Nanobody design against a Clostridiaceae MarR-type protein

The target was an HTH marR-type domain-containing protein from Clostridiaceae, possibly a single domain of it: MNEQLINKLISNIVHFYPLFQKEFLDLRIDNNVKEISPLLFRILDEIHIEGNTTVSTLSKRLSISMPNTSRSVNTLIKLGYVDKRQDEVDKRIIHLYLTMKGLDLVENSILEAEKKIFTKFNVLDEKEIKELSDSFYLIRNLLIKARDLNENSKGGL

The starting nanobody, numbered sequentially like the target, was: EVQLVESGGGLVQPGGSLRLSCAASGRDESIYEMGWFRQAPGQEREFVALILFGDGRTDYSDSAKGRFTISRDNAKNTVYLQMNSLKPEDTGVYFCAARQYGSYHIGYWGQGTQVTVSS

Predicted structure:
């Protein structure tokens, strides 16, 4: 094991995290729709990414209990952001999807975040923007890979 | 393939009414939702109203609620937006939209119809 490599990784993470909180957290979830809590927005965003999904998939992906996920989905249905449809082949499967109201909320929140990101990083040149973007892509992929390998090791034992 | 054609826009005084129509031509049985969006000059397109085909449930933006009513004529494959108590803030281009089941994008848009509310 390369101790220097691990120590360098730890240092980079420790120094990045406070900077991340300062520079990034106000960019993502600032939709100011009072009826949509951060939890409800996480659910809307996940449905948006998937196109459609189920309560069980949402529960697993978001690490939220089945009862809490179901309650939150029902709230979003009552507010008009989500609808459900029974699967045409397996009637036990209930598909969840965003309504036009839900789509409008998520897309406007993304648009507002994009404006804030542009304002923050417009001072960088195109090469620097590409380097930053590529770095986040790599970080995301490696974090997902590590999570998946760890979960498979737990499932194996 | 489906084409959406809006009609019924025009110039109206504050407090007046308009009825917008959206005729869907062609066939796509996967469409489960239709609705209306609007866009004022220099503004982002915003949601106005929706109707779900399954149970006929409707929903509205806060600015439209209580003043606008969306309805559907299944026989004519047409969706309507009755707009009452119109305000200058309602001025803009109104777009009909249709969404296919399971898609996270709106798959069909009309070309828009202009609504102008001015004294």
């Amino acid at each position: 094991m390369n101790e220097q490599l691990i120590n360098k990784l730890i240092s980079n993470i420790v120094h990045f995290y406070p900077l991340f909180q300062k520079e990034f957290l106000d960019l993502r979830i600032d939709n100011n729709v009072k009826e949509i809590s951060p939890l409800l927005f996480r659910i809307l965003d996940e449905i948006h990414i998937e196109g459609n999904t189920t309560v069980s998939t949402l529960s697993k992906r978001l690490s939220i209990s089945m009862p809490n996920t179901s309650r939150s989905v029902n709230t979003l249905i009552k507010l008009g952001y989500v609808d459900k449809r029974q699967d045409e082949v397996d009637k036990r499967i209930i598909h969840l999807y965003l309504t036009m109201k839900g789509l409008d909320l998520v897309e406007n929140s993304i648009l507002e975040a994009e404006k804030k990101i542009f304002t923050k990083f417009n001072v960088l040149d195109e090469k620097e923007i590409k380097e930053l973007s590529d770095s986040f892509y790599l970080i995301r992929n490696l974090l997902i890979k590590a999570r998946d390998l760890n979960e498979n090791s737990k499932g194996g034992l | 393939e489906v084409q959406l054609v809006e009609s019924g826009g025009g110039l109206v005084q504050p407090g007046g009414s308009l009825r917008l129509s959206c005729a869907a031509s062609g066939r796509d049985e996967s469409i489960y939702e239709m609705g209306w969006f609007r866009q004022a000059p220099g503004q982002e397109r915003e949601f106005v109203a929706l109707i779900l085909f399954g149970d006929g449930r409707t929903d509205y933006s806060d600015s439209a609620k209580g003043r606008f009513t969306i309805s559907r004529d299944n026989a004519k494959n047409t969706v309507y937006l009755q707009m009452n108590s119109l305000k200058p803030e309602d001025t803009g281009v109104y777009f009909c939209a249709a969404r296919q089941y399971g898609s996270y994008h709106i798959g069909y848009w009309g070309q828009g119809t202009q609504v102008t509310v001015s004294s």

All structures and binding outcomes here came from computation, and none was measured.

Trial 1 changed the binder from Y to R at position 32 in CDR1 and, in CDR3, R to E at 99, Y to H at 101 and Y to D at 104. The predicted hold on the target was neither tighter nor looser. R32 paired with target E88 but put a positive charge beside target R85, against which Y32 had rested. E99 traded a hydrogen bond to the target's L98 backbone for one to M100. H101 stayed on R85, and D104 contacted target H48 instead of G51. The starting design remained the reference, meaning the best design so far.

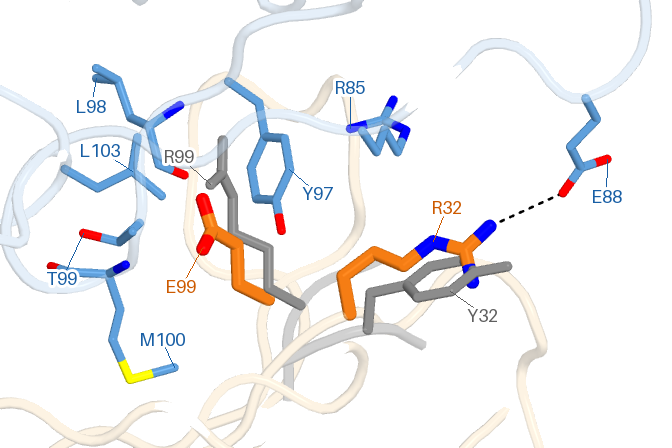
R to E at 99 and Y to R at 32 near target R85, E88, L98 and M100, with old side chains gray, new ones orange and target residues blue. Here and below, any dashes link polar atoms that lie close in one sampled model; the description keeps to bonds found in a majority of the models.

With Y to H at position 32 and Y to E at 101 in trial 2, predicted association seemed to hold steady. Both residues still lay against target R85, H32 adding a hydrogen bond and E101 a salt bridge. E101 also sat near the negative target E88, which may have offset any gain. Neither change was kept.

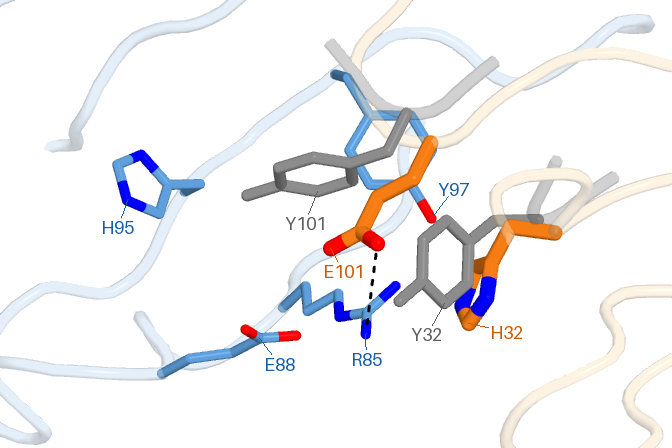
Y to E at 101 and Y to H at 32, with target R85, E88, H95 and Y97.

Trial 3, E to Y at position 33 and G to T at 102, greatly reduced predicted affinity and was discarded. Binder E33 had rested on target T99 and M100 and hydrogen-bonded to the M100 backbone, while G102 only grazed target N52. The variant could not be placed reliably, so a tyrosine too bulky for that spot was only one possible cause.

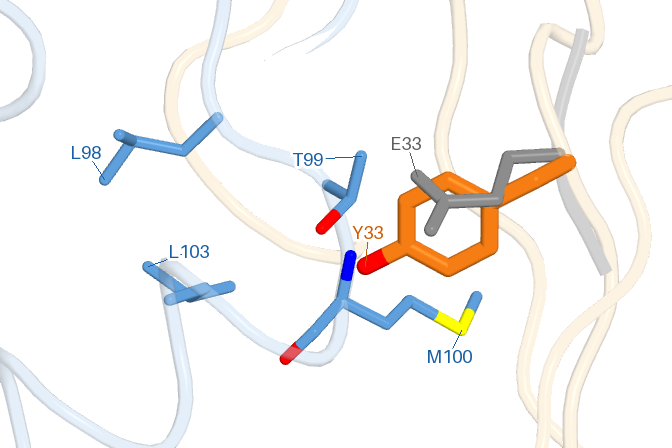
E to Y at 33, overlaid on the earlier design's pose, with target L98, T99, M100 and L103.

Trial 4 changed Y to E at position 32 and R to V at 99. The modelled hold was looser. E32 formed a salt bridge with target R85, but V99, lying against target M100 and L103, had no polar side chain to bond with the L98 backbone. Binder framework residue F47 also lost its contacts with target M100 and D104. These losses may have outweighed the new charge pair, and the reference stood.

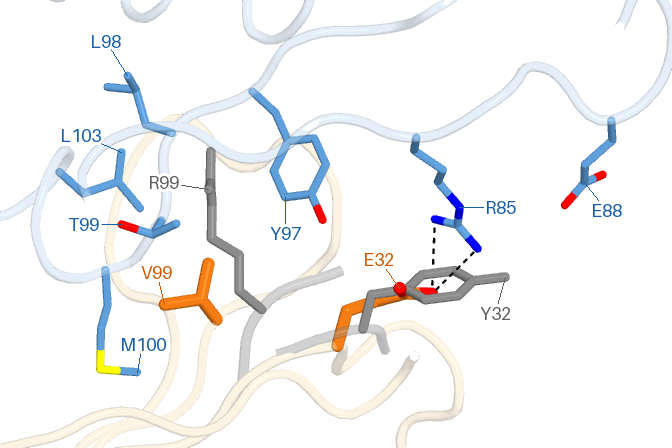
R to V at 99 and Y to E at 32, with target R85, L98, M100 and L103.

With Q to D at position 100 and Y to G at 104 in trial 5, predicted association improved, and this design became the reference. Binder position 100 made no lasting contact before or after. Y104 had rested on target G51, whereas G104 only brushed G51 and L103. The contacts did not explain the gain, though glycine may have let CDR3 settle more easily.

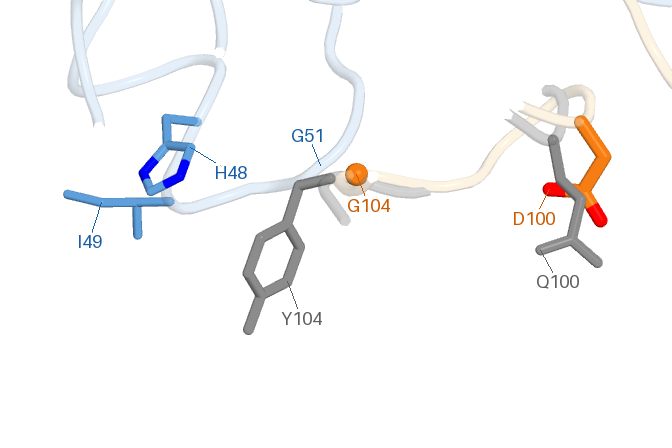
Y to G at 104 and Q to D at 100, with target H48, I49 and G51.

Trial 6, R to H at position 99 and I to L at 106, cut predicted affinity sharply. In the reference, both binder residues lay against target M100, and R99 also touched L103 and bonded to the L98 backbone. Histidine has less reach and leucine branches differently, so either might have spoiled the fit. No dependable complex emerged, and both were dropped.

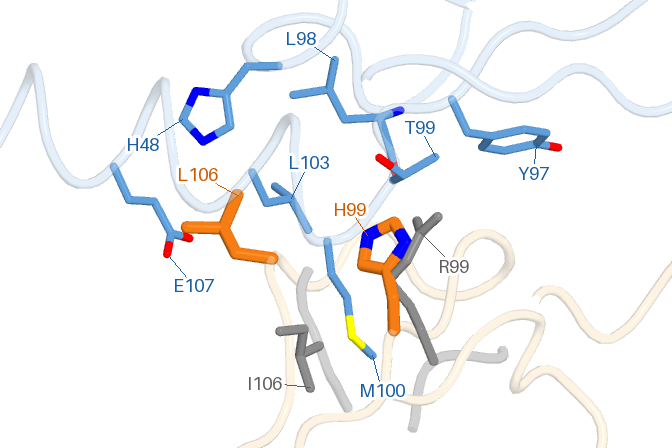
R to H at 99 and I to L at 106, with target L98, M100 and L103.

Trial 7 changed D to W at position 59 in CDR2, A to I at 98, R to D at 99 and I to Q at 106. The computed hold was far looser, with no trustworthy binding arrangement. The variant gave up the acid that paired with target K101 and altered the CDR3 residues around target M100. The causes could not be separated, and nothing was kept.

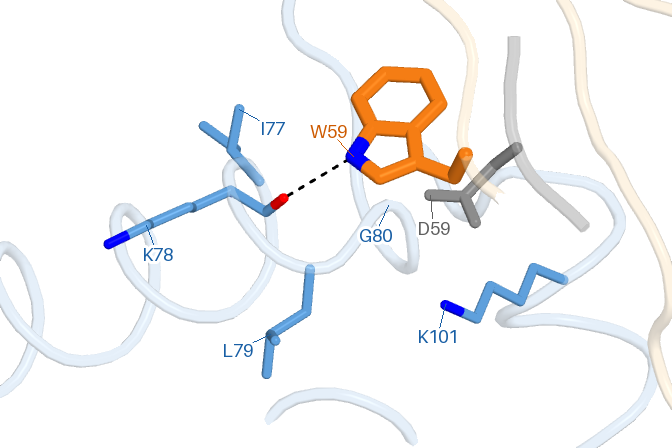
D to W at 59, with target K78, L79, G80 and K101.

With G to A at position 35, R to G at 57, Y to V at 101 and G to S at 104 in trial 8, predicted association deteriorated. A35 made fuller contact with target M100, V101 stayed on target R85, and S104 remained peripheral. The clearest loss was the salt bridge from binder R57 to target D83, a plausible but unisolated cause. The reference was unchanged.

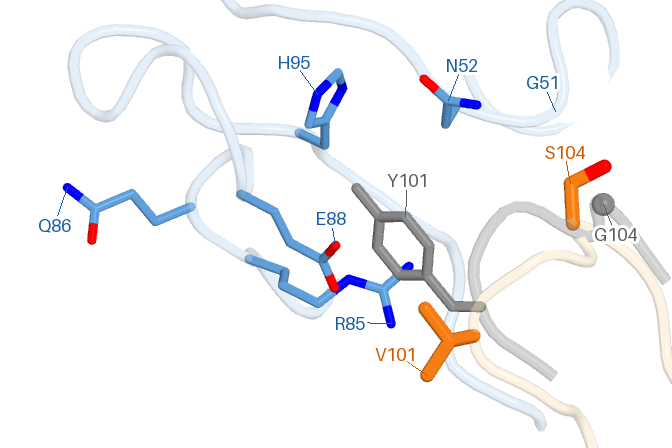
Y to V at 101 and G to S at 104, with target G51, N52 and R85.

Trial 9, L to R at position 50 and G to N at 102, lowered predicted affinity severely and was rejected. Binder L50 had packed against target M100 and K101, and G102 had lightly touched N52. Arginine would probably be unwelcome between a hydrophobic methionine and a positive lysine, but there was no reliable model to confirm this.

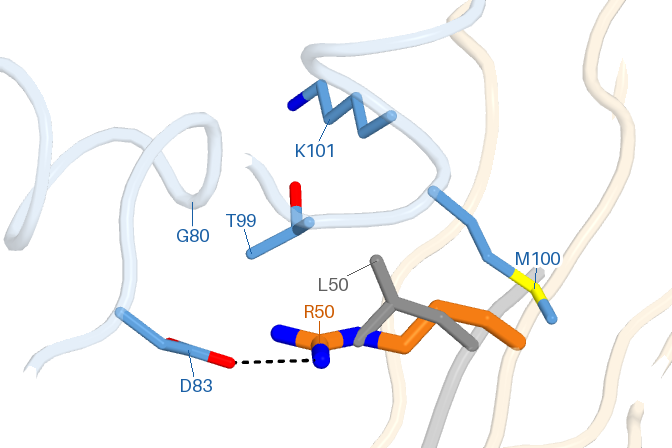
L to R at 50, with target T99, M100 and K101.

Trial 10 changed Y to D at position 32, R to Q at 99, Y to R at 101 and G to R at 104. The predicted hold was about the same. D32 paired with target R85, Q99 preserved the bond to the target's L98 backbone, and R104 bonded to the backbone of target H48 and I49. Against that, R101 brought like charge near R85, and binder F47 lost its M100 packing and its backbone bond to target D104. These effects may have cancelled, and the reference stayed.

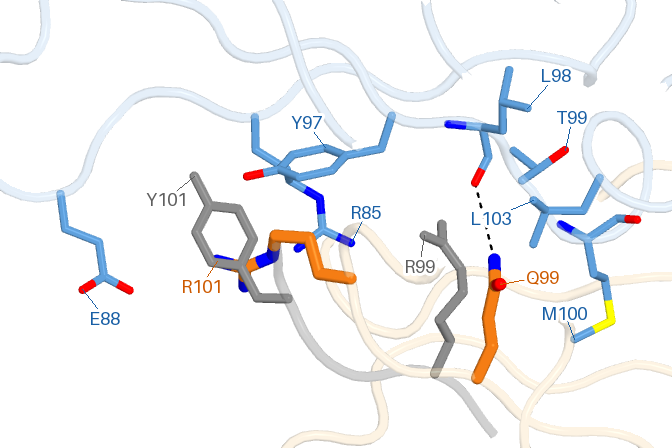
R to Q at 99 and Y to R at 101, with target R85, Y97, L98 and M100.

With E to N at position 33, L to W at 50, A to M at 98 and Y to Q at 101 in trial 11, predicted association deteriorated greatly. Binder E33, L50 and, marginally, A98 had bordered target M100, while Y101 lay on R85. Larger side chains at 50 and 98 may have crowded the methionine, though the variant's placement was too uncertain to tell. It was set aside.

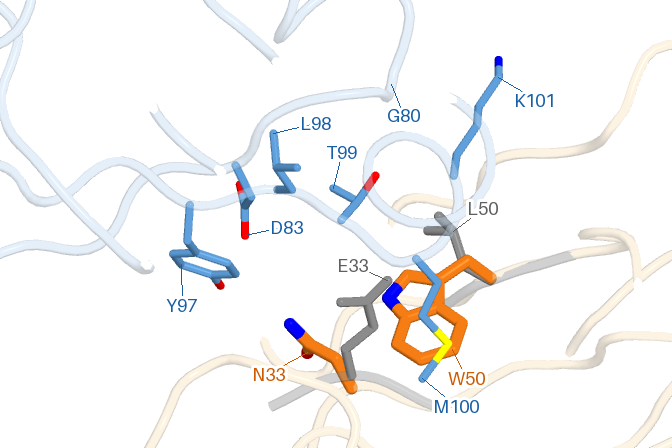
E to N at 33 and L to W at 50, overlaid on the earlier design's pose, with target T99, M100 and K101.

Trial 12, Y to T at position 32, M to S at 34, L to F at 50 and R to G at 57, strongly reduced predicted affinity. F50 still met target M100 and K101 and added T99, but T32 only skimmed R85, and G57 again forfeited the D83 salt bridge. Position 34 hardly touched the target either way; it usually points into a nanobody's core, so serine may have weakened the fold. None was carried forward.

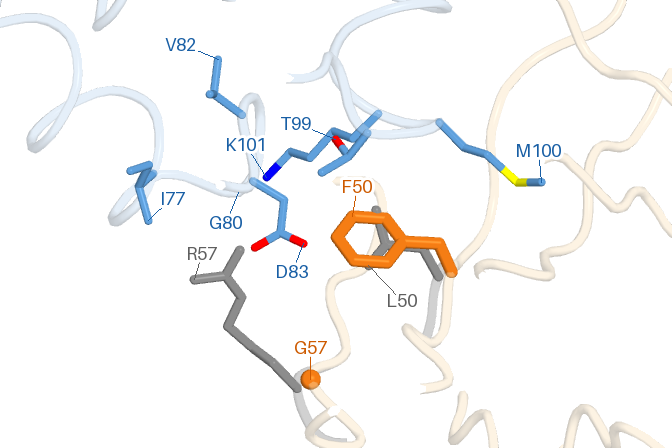
L to F at 50 and R to G at 57, with target D83, T99, M100 and K101.

Trial 13 changed G to I at position 35, D to N at 59, A to P at 98 and I to Y at 106. The modelled hold was much looser, and no credible complex was found. N59 lacked the charge to pair with target K101, and the other changes added bulk or backbone constraint beside target M100. Any could have contributed, and the reference stood.

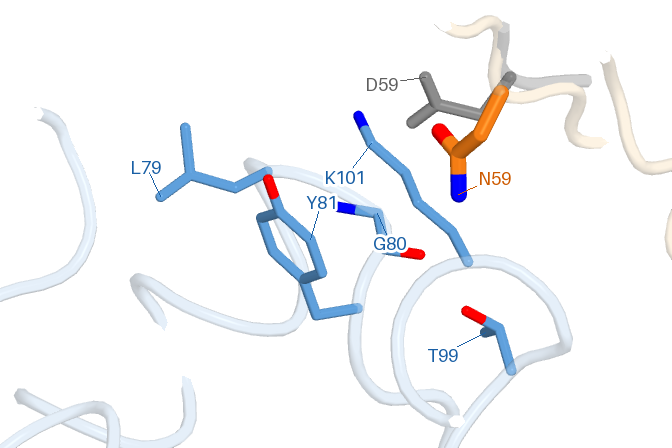
D to N at 59, overlaid on the earlier design's pose, with target L79, G80 and K101.

With D to T at position 28, Y to S at 32, R to Q at 99 and G to D at 107 in trial 14, predicted association improved, giving a new reference. Q99 kept the bond to the target's L98 backbone and rested on Y97 instead of M100 and L103. S32 only grazed target R85, and positions 28 and 107 stayed out of regular contact. Binder G102 gained a backbone hydrogen bond to target N52, while binder E44 lost its salt bridge to K115. No single change could be credited, especially as Q99 had also appeared in the neutral trial 10.

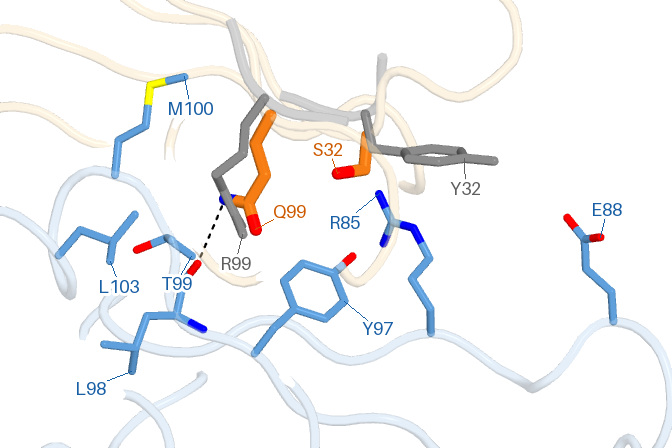
R to Q at 99 and Y to S at 32, with target R85, Y97 and L98.

Trial 15, L to K at position 50, A to E at 98, H to R at 105 and I to L at 106, caused a large fall in predicted affinity and was rejected. K50 would have put positive charge beside target K101, and E98 an acid near M100. Binder H105 had only brushed target L103, whereas I106 had packed on M100. Without a dependable structure, the cause stayed open.

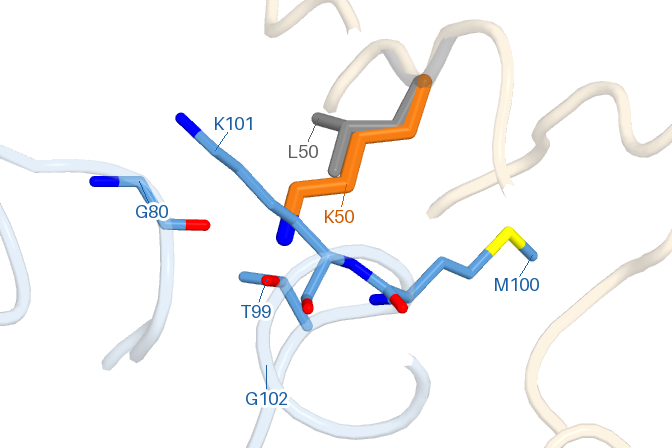
L to K at 50, overlaid on the earlier design's pose, with target T99, M100 and K101.

The best design came from trial 14, combining its changes with those of trial 5. It was predicted to bind better than the start, with moderate confidence in the interface. Its sequence was: EVQLVESGGGLVQPGGSLRLSCAASGRTESISEMGWFRQAPGQEREFVALILFGDGRTDYSDSAKGRFTISRDNAKNTVYLQMNSLKPEDTGVYFCAAQDYGSGHIDYWGQGTQVTVSS

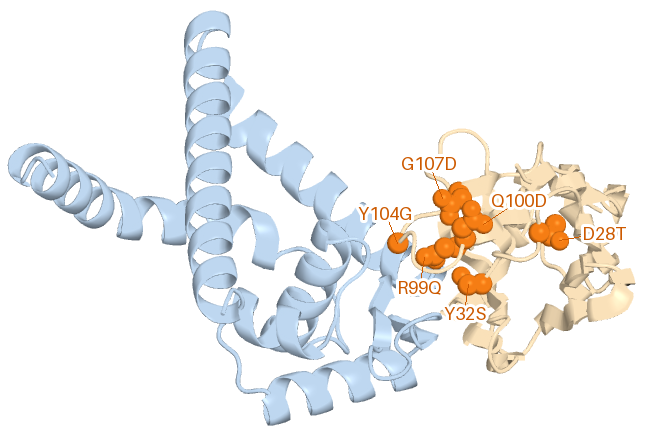
The whole final complex, with the target pale blue, the binder pale orange and side chains that differ from the start as orange spheres.

The predictions favored enclosing target M100 with hydrophobic binder residues F37, F47, L50, A97 and I106, with E33 bonding to its backbone. They also favored an acid at 59 facing target K101 and a long polar side chain at 99, such as glutamine or arginine, reaching the L98 backbone. Arginine at 57 seemed worth keeping, although in the final model it bonded to the target's I77 backbone instead of pairing with D83. Binder positions 32 and 101, by target R85, were more permissive, and variants with salt bridges there showed no net predicted gain. The best design had glycine at both 102 and 104. The predictions argued against charge or extra bulk at 50 and against replacing E33, D59, A98, G102 or I106, though all of these were tested only alongside other changes.